The binder covered a long stretch of Gammaproteobacterial small ribosomal subunit protein uS17, made mostly of strands and the loops between them. This surface is rich in lysine, arginine and histidine, with hydrophobic side chains scattered among them.

Target: MKDTRTLQGQVVSDKMDKSLVVLIKRRKKHPIGKYITLHSKIHVHDEKNEAKSGDIVLIGESRPFSKTKSWSLLKVIEKNIVQE

Starting binder: GELEKKETKALLEYYRNIALKISNDIKPLVEKQMGKEEYEISDKELEEIKKKNPNLSKKEIYYAVHFAIMIAEPAALGGNEIYFTVDDQ

Modelled complex:
């Protein structure tokens, strides 16, 4: 069975052709007894240029594409409709 | 409130800096544990790291390794520009 992981995040850059930068937030508890939020940016392939900055997206790990981990856009969950 | 968050941030930065200093010694353990919902760090593993780092307490090593595992997972998923913020309690 294919071991494909998905993540949800907000697009923070869509300036490069077929490429997104997506901000991922993860909440974790450290054993000192405090919660922290880890922030990271993942580069995501968007073959059809479907997502724009501000959009909330679902991304999936693209194991057959490369032997290094990579991510592709699966769908736009929520579009950011307030743009100037 | 904000003073407590600043103190918590400073404490976690202290353990982050330790994790950076001993990164080569803890790398196999971090790679073994990252991605798990609960981390399993044995006393034997702590003692092995302690032998290589006699100026650190086992508590300091334990908290530093936990922090290292926490930040290793987003990096292994391909994450960049990794940082943390302290949540309100």
């Amino acid at each position: 069975m294919k071991d494909t992981r998905t993540l949800q995040g907000q697009v923070v850059s869509d300036k490069m052709d077929k490429s997104l930068v997506v901000l991922i937030k993860r909440r974790k508890k450290h054993p000192i007894g405090k919660y922290i939020t880890l922030h990271s940016k993942i580069h995501v392939h968007d073959e059809k240029n479907e997502a724009k900055s501000g959009d909330i997206v679902l991304i999936g790990e693209s194991r057959p594409f490369s032997k290094t981990k990579s991510w592709s856009l699966l769908k736009v969950i929520e579009k950011n409709i307030v743009q100037e | 409130g904000e003073l407590e968050k600043k103190e918590t941030k400073a404490l976690l930065e202290y353990y982050r800096n330790i994790a950076l200093k001993i990164s080569n010694d803890i790398k196999p353990l971090v790679e073994k544990q990252m991605g798990k919902e609960e981390y399993e760090i044995s006393d034997k593993e702590l003692e092995e790291i302690k032998k290589k780092n006699p100026n650190l307490s086992k508590k300091e090593i334990y908290y530093a390794v936990h922090f290292a595992i926490m930040i290793a997972e987003p990096a292994a998923l391909g994450g960049n520009e990794i940082y943390f913020t302290v949540d309100d309690q």

The 89-residue minibinder met the target with its first and third helices, and with a strand and its flanking loops that ran alongside target Y35 to K41. All structures and binding changes here came from a prediction model, and none was measured. Each mutant was made from the best design so far and compared with it.

## L12→E and A76→F

Binder L12, in the first helix, rested against target H30 and I32, while A76 in the third helix had no lasting contact. Changing them to glutamate and phenylalanine was predicted to be strongly deleterious, and the model could not place the binder reliably. A charge beside I32 may have been costly, though the added ring could also be responsible.

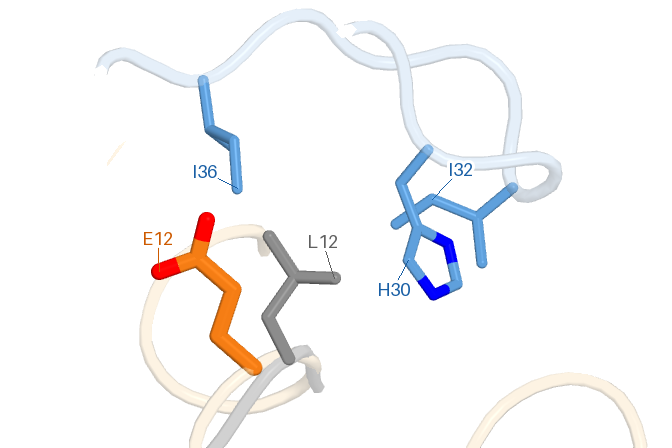
L12→E overlaid on the earlier pose near target H30, I32 and I36, with the old side chain gray, the new one orange and target residues blue. Each close-up shows one of several predicted models, with close polar atoms joined by dashes; a bond that most other predictions lack is treated as absent in the text.

## Y63→Q and E81→R

Y63, in the third helix, lay against target H30, P31 and I32 and made a backbone hydrogen bond with H30. Loop residue E81 formed a salt bridge with target K41. With glutamine and arginine in their places, predicted affinity decreased. Q63 kept only the H30 contacts, and R81 merely grazed the target. Trading a salt bridge for a like charge was a plausible cause.

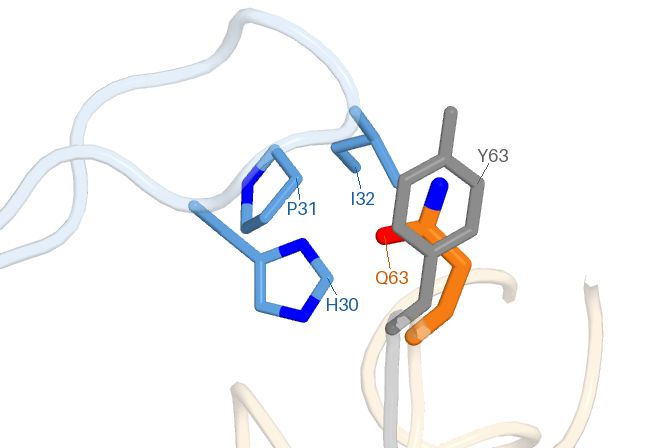
Y63→Q beside target H30, P31 and I32.

## Y63→H and A76→E

This mutant put a smaller ring against target H30, P31 and I32, and an acid at the unengaged position 76. The predicted effect was neutral. Histidine preserved the tyrosine's contacts, and E76 formed a salt bridge with target R5, for no net gain.

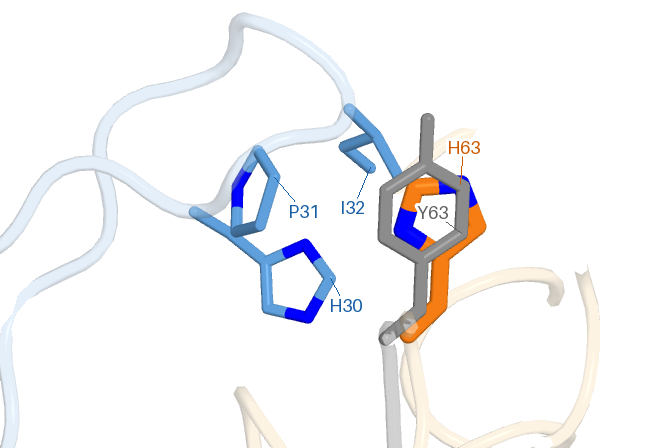
Y63→H with target H30, P31 and I32.

## F84→L and Q89→G

F84, on the binder's strand, leaned on target I36, and the terminal Q89 brushed target K34 and Y35. With leucine and glycine there, the modelled interaction got much weaker. L84 still reached I36 and added L38, but binder F67 lost target H30 and binder D87 lost its packing against I36. The ring may have supported its neighbours, although the glycine's share is unknown.

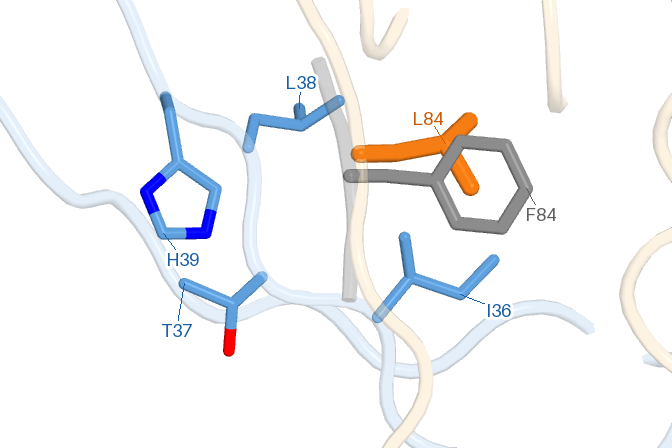
F84→L alongside target I36, T37, L38 and H39.

## E81→N and T85→Y

E81 paired with target K41, while strand residue T85 hydrogen-bonded to target H39 and the backbone of T37. Substituting asparagine and tyrosine was predicted to destabilize the complex. N81 lost the salt bridge. Y85 kept the backbone pairing but not the hydrogen bond to H39, and binder Y83 lost its side-chain hold on that histidine too. Either set of losses could have mattered.

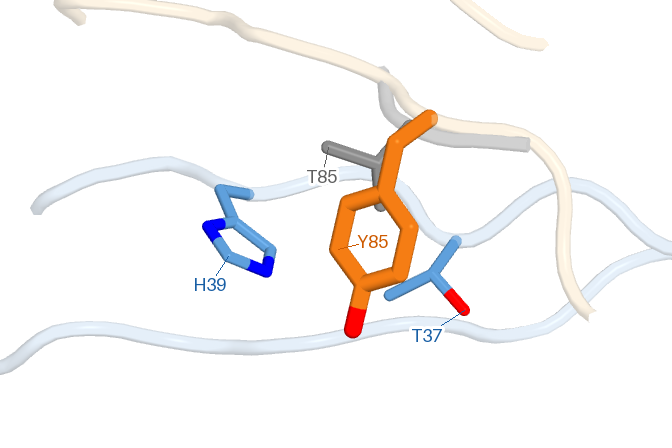
T85→Y next to target T37 and H39.

## Y63→F and E81→Q

These mutations removed the hydroxyl from the ring lying on target H30 to I32, and the charge from the partner of target K41. Predicted affinity was essentially unchanged. F63 kept the same contacts, and Q81 hydrogen-bonded to K41. A neutral side chain long enough to reach the lysine apparently sufficed.

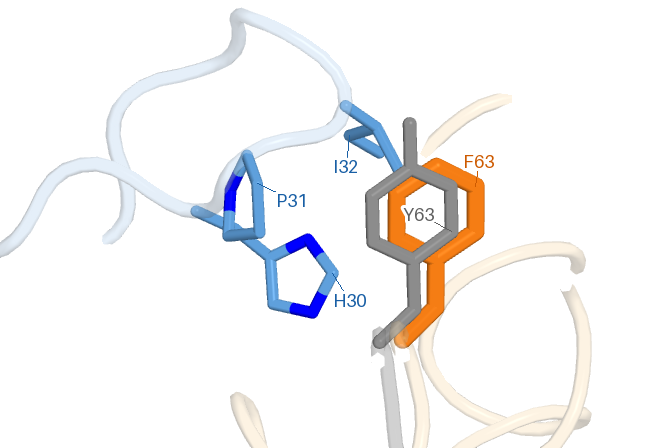
Y63→F against target H30, P31 and I32.

## A76→N and I82→L

A76 had no regular partner, and loop residue I82 only skimmed target H39 and S40. Replacing them with asparagine and leucine had a negative predicted effect. Both new side chains stayed marginal, N76 near target R5 and L82 near L38 to S40, so the contacts offered no clear explanation.

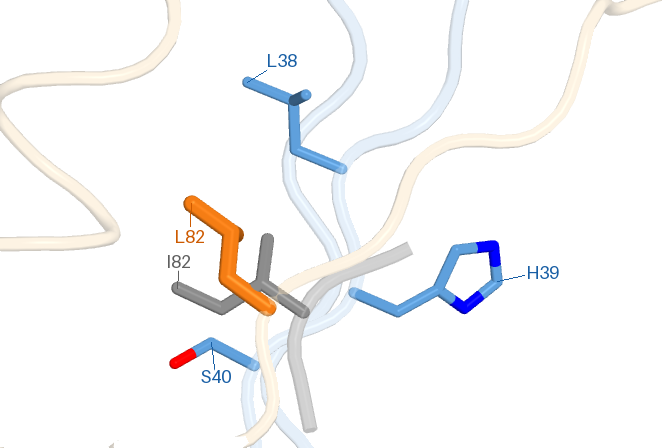
I82→L near target L38, H39 and S40.

## Y39→F and Y62→S

Binder Y39 sat in a loop with no persistent target contact, while Y62 in the third helix touched target P31. The change to phenylalanine and serine was predicted to be neutral. Neither new residue engaged the target, suggesting that the ring at 62 was dispensable.

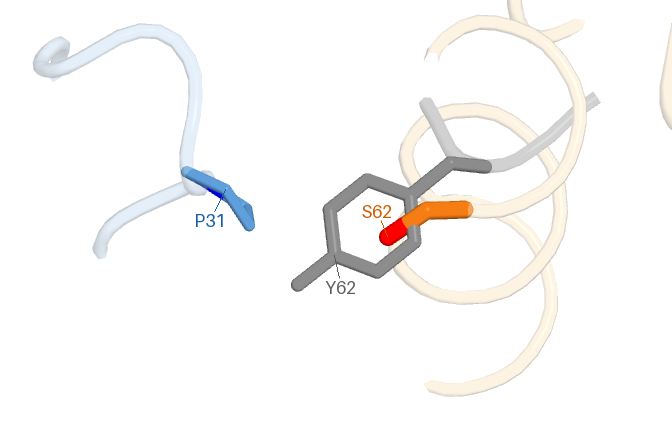
Y62→S and target P31.

## Y63→N and I71→W

Y63 spanned target H30 to I32, and binder I71, further along the same helix, scarcely reached target L38. With asparagine and tryptophan, the modelled interaction got stronger. N63 retained only the H30 contacts, including the backbone hydrogen bond, while the large indole settled against L38. Covering that leucine may have helped, though neither mutation was tested alone. Both were carried forward.

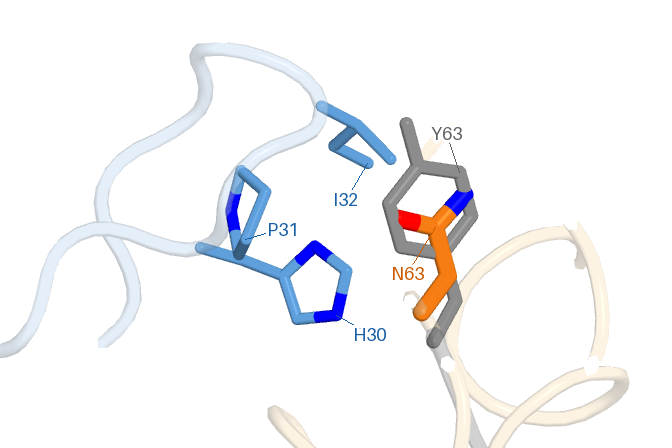
Y63→N beside target H30, P31 and I32.

## W71→I and P74→M

Binder W71, now against target L38, was returned to isoleucine, and P74, a third-helix residue just grazing target S40, became methionine. Predicted affinity stayed about level. I71 largely let go of L38, but M74 spread across target R26, L38, H39 and S40. The methionine may have compensated by covering the same leucine. The tryptophan version remained the best design so far.

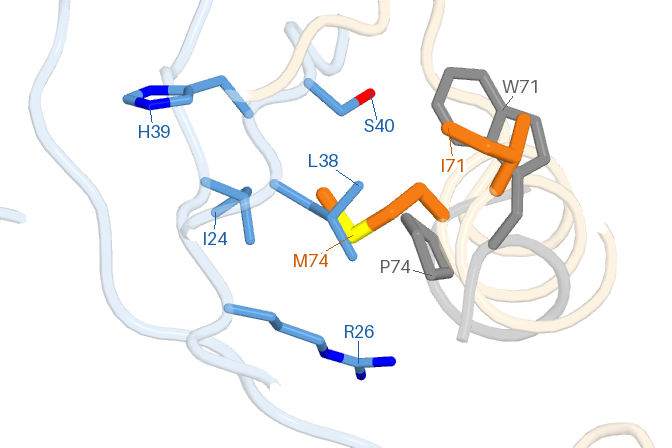
P74→M and W71→I with target I24, R26, L38, H39 and S40.

## H66→F and E81→L

H66, in the third helix, touched target P31, and E81 held its salt bridge with target K41. Making both hydrophobic was predicted to destabilize the complex severely, and no trustworthy binding mode emerged. Leucine cannot hydrogen-bond to a lysine through its side chain, which fits the earlier results at 81, but F66 may have contributed.

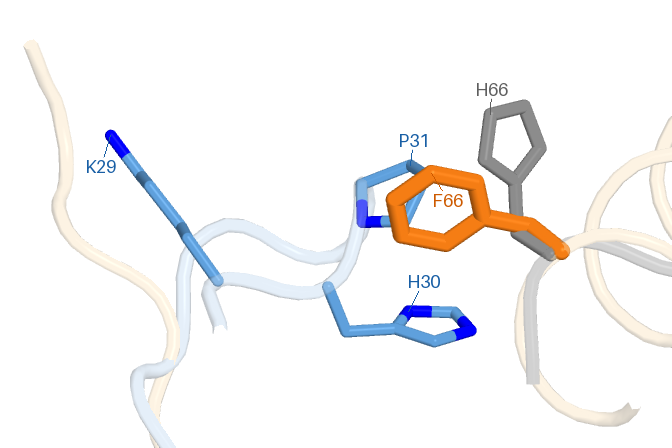
H66→F overlaid on the earlier pose near target K29, H30 and P31.

## M70→Q and P74→E

M70 lay against target K28, H30 and I36, while P74, a helical turn away, had only slight contact with target S40. Glutamine and glutamate at these positions were predicted to be beneficial. Q70 stayed against K28 and hydrogen-bonded to the backbone of target K29. E74 hydrogen-bonded to S40 and took over the salt bridge to target R26 from binder E73. Polar groups probably suited this basic patch, and removing a proline may have steadied the helix. Both mutations joined the best design so far.

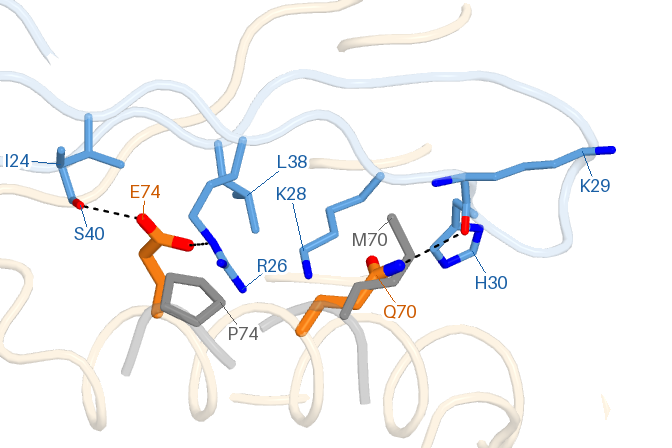
M70→Q and P74→E among target I24, R26, K28, K29, H30, L38 and S40.

## F67→W and G79→L

F67, in the third helix, contacted target H30 and I36, and loop residue G79 passed lightly by target S40 to I42. When both were enlarged, predicted affinity decreased sharply. W67 additionally reached target L38, and L79 pressed against I24, S40 and I42. However, binder E74 shifted from S40 toward K28, and E73 lost its salt bridge there. The extra bulk seems to have disrupted the polar network.

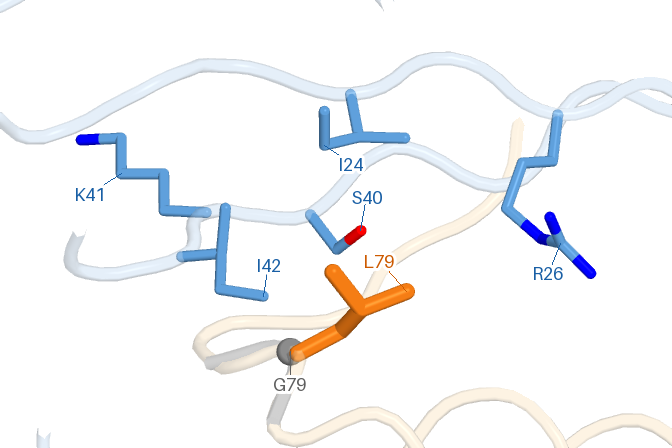
G79→L with target I24, R26, S40, K41 and I42.

## H66→V and Q70→D

H66 touched target P31, and Q70 reached target K28 and the K29 backbone. With valine and aspartate, the modelled interaction got weaker. V66 and D70 still met P31 and K28, but the hydrogen bond to K29 disappeared, as did binder F67's contact with target I36. Aspartate is shorter and lacks glutamine's amide donor, and both new residues are poor helix formers, so either could have been costly.

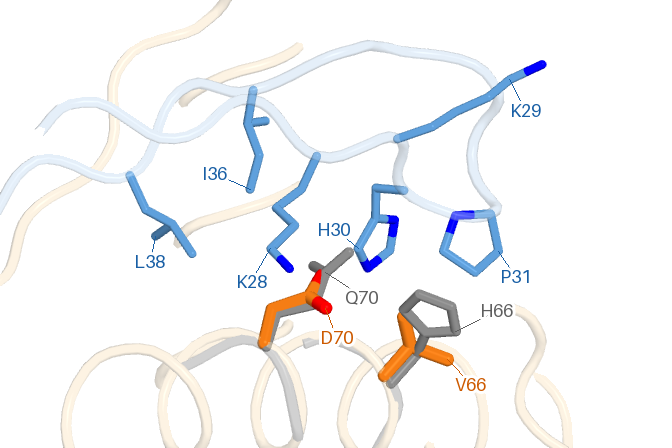
Q70→D and H66→V near target K28, K29, H30, P31, I36 and L38.

## L12→F and F84→Q

L12 sat against target H30 and I32, and F84 against target I36. The predicted effect of enlarging the first and making the second polar was strongly negative, leaving the binder's position uncertain. Crowding at 12 or the loss of hydrophobic cover at 84 could each account for it.

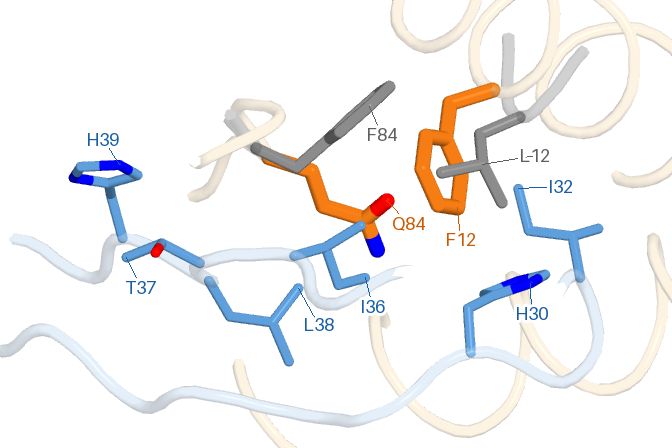
L12→F and F84→Q with target H30, I32, I36, T37, L38 and H39.

## L12→V and E74→D

Here two side chains were shortened: L12, against target H30 and I32, and E74, which linked target R26 and S40. This was predicted to be highly deleterious, with no dependable docked structure. Despite their similar chemistry, the replacements may have fallen short of their partners or weakened their helices.

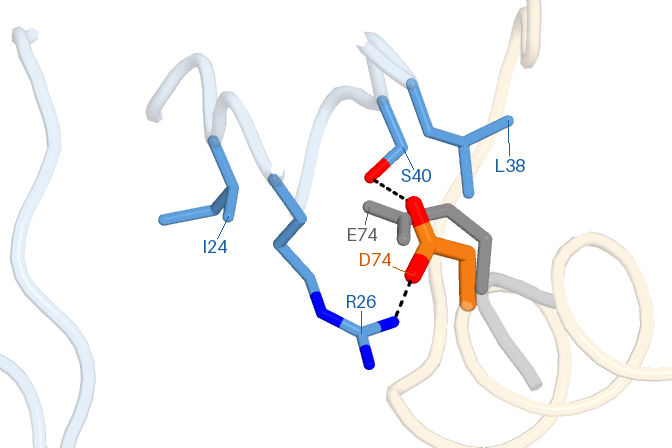
E74→D near target I24, R26, L38 and S40.

## G78→I and D87→L

Loop residue G78 brushed target K41 and I42. D87, just past the strand, formed a salt bridge with target R27 and hydrogen bonds with T37 and the Y35 backbone. With isoleucine and leucine, predicted affinity fell steeply and the model found no convincing arrangement. Leucine could not replace the carboxylate's interactions, and a branched residue at 78 may have strained the loop.

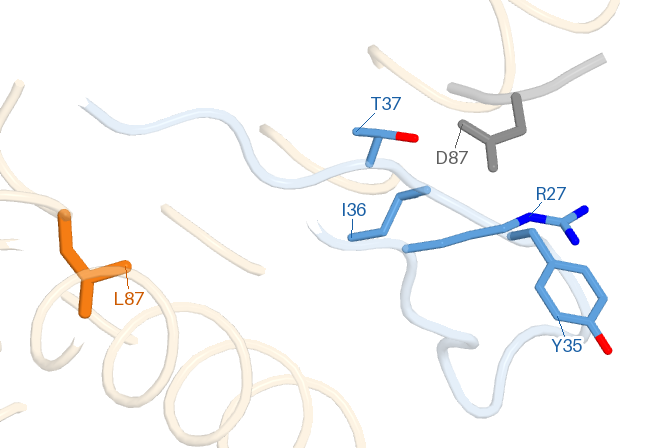
D87→L overlaid on the earlier pose beside target R27, Y35, I36 and T37.

## E4→K and Y62→G

E4, in the first helix, had paired with target K34 in the starting design but no longer held a stable contact. Y62 touched target P31. Lysine and glycine here were predicted to destabilize the complex. K4 brought a like charge close to K34, and G62 lost P31. Since serine had been tolerated at 62, repulsion or glycine's flexibility within a helix seemed likelier causes than the missing ring.

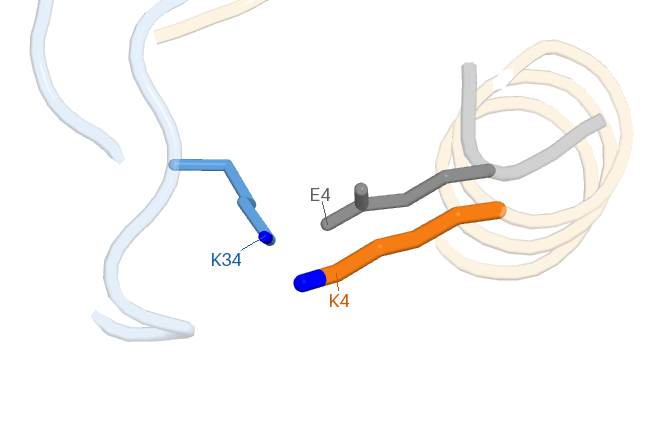
E4→K near target K34.

## L12→F and L77→P

L12 contacted target H30 and I32. L77, late in the third helix, nestled against target R5, R26 and W71, with a backbone hydrogen bond to that tryptophan. With phenylalanine and proline, the modelled interaction got far weaker and the binder could not be placed with confidence. Proline probably distorted the helix and gave up the leucine's reach, but L12→F had also featured in an earlier large loss.

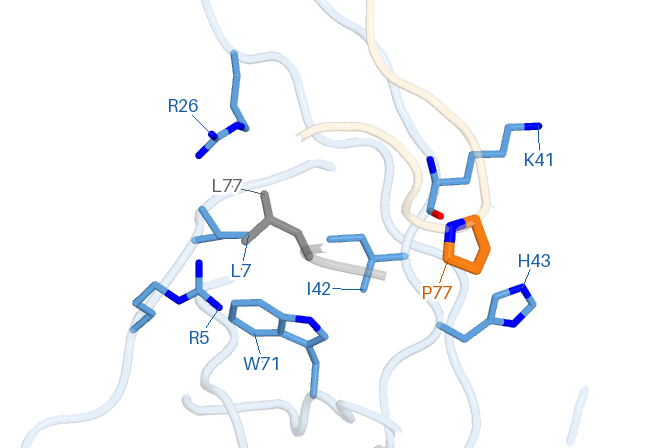
L77→P overlaid on the earlier pose among target R5, L7, R26, K41, I42, H43 and W71.

## What the predictions favor

The best design overall carried Y63→N, M70→Q, I71→W and P74→E. Its predicted interaction was far stronger than the starting design's, and its interface was modelled with confidence.

Final binder: GELEKKETKALLEYYRNIALKISNDIKPLVEKQMGKEEYEISDKELEEIKKKNPNLSKKEIYNAVHFAIQWAEEAALGGNEIYFTVDDQ

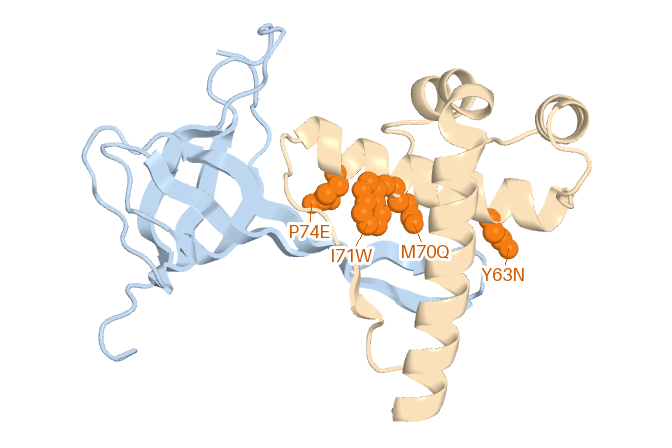
The final complex, with the target pale blue, the binder pale orange and side chains that differ from the start as orange spheres.

The predictions favored a binder that paired its backbone with target Y35 to K41 and offered polar partners of the right length to the surrounding residues. On the binder, that meant glutamine at 70 for the K29 backbone, glutamate at 73 for K28 and at 74 for R26 and S40, glutamate or glutamine at 81 for K41, Y83 and T85 for H39, and aspartate at 87 for R27 and T37.

Hydrophobic contacts completed the interface: binder L12 at target H30 and I32, F67 and F84 at I36, W71 at L38, and L77 against the target's own W71. Binder positions 62 and 63 were more forgiving and did not need a ring.

The changes to avoid were positive charges facing the target's lysines, shorter or hydrophobic replacements for the polar partners, substitutions at L12 or F84, bulk at G78 or G79, and proline at 77. Because mutations always came in pairs, these single-position preferences remain inferences.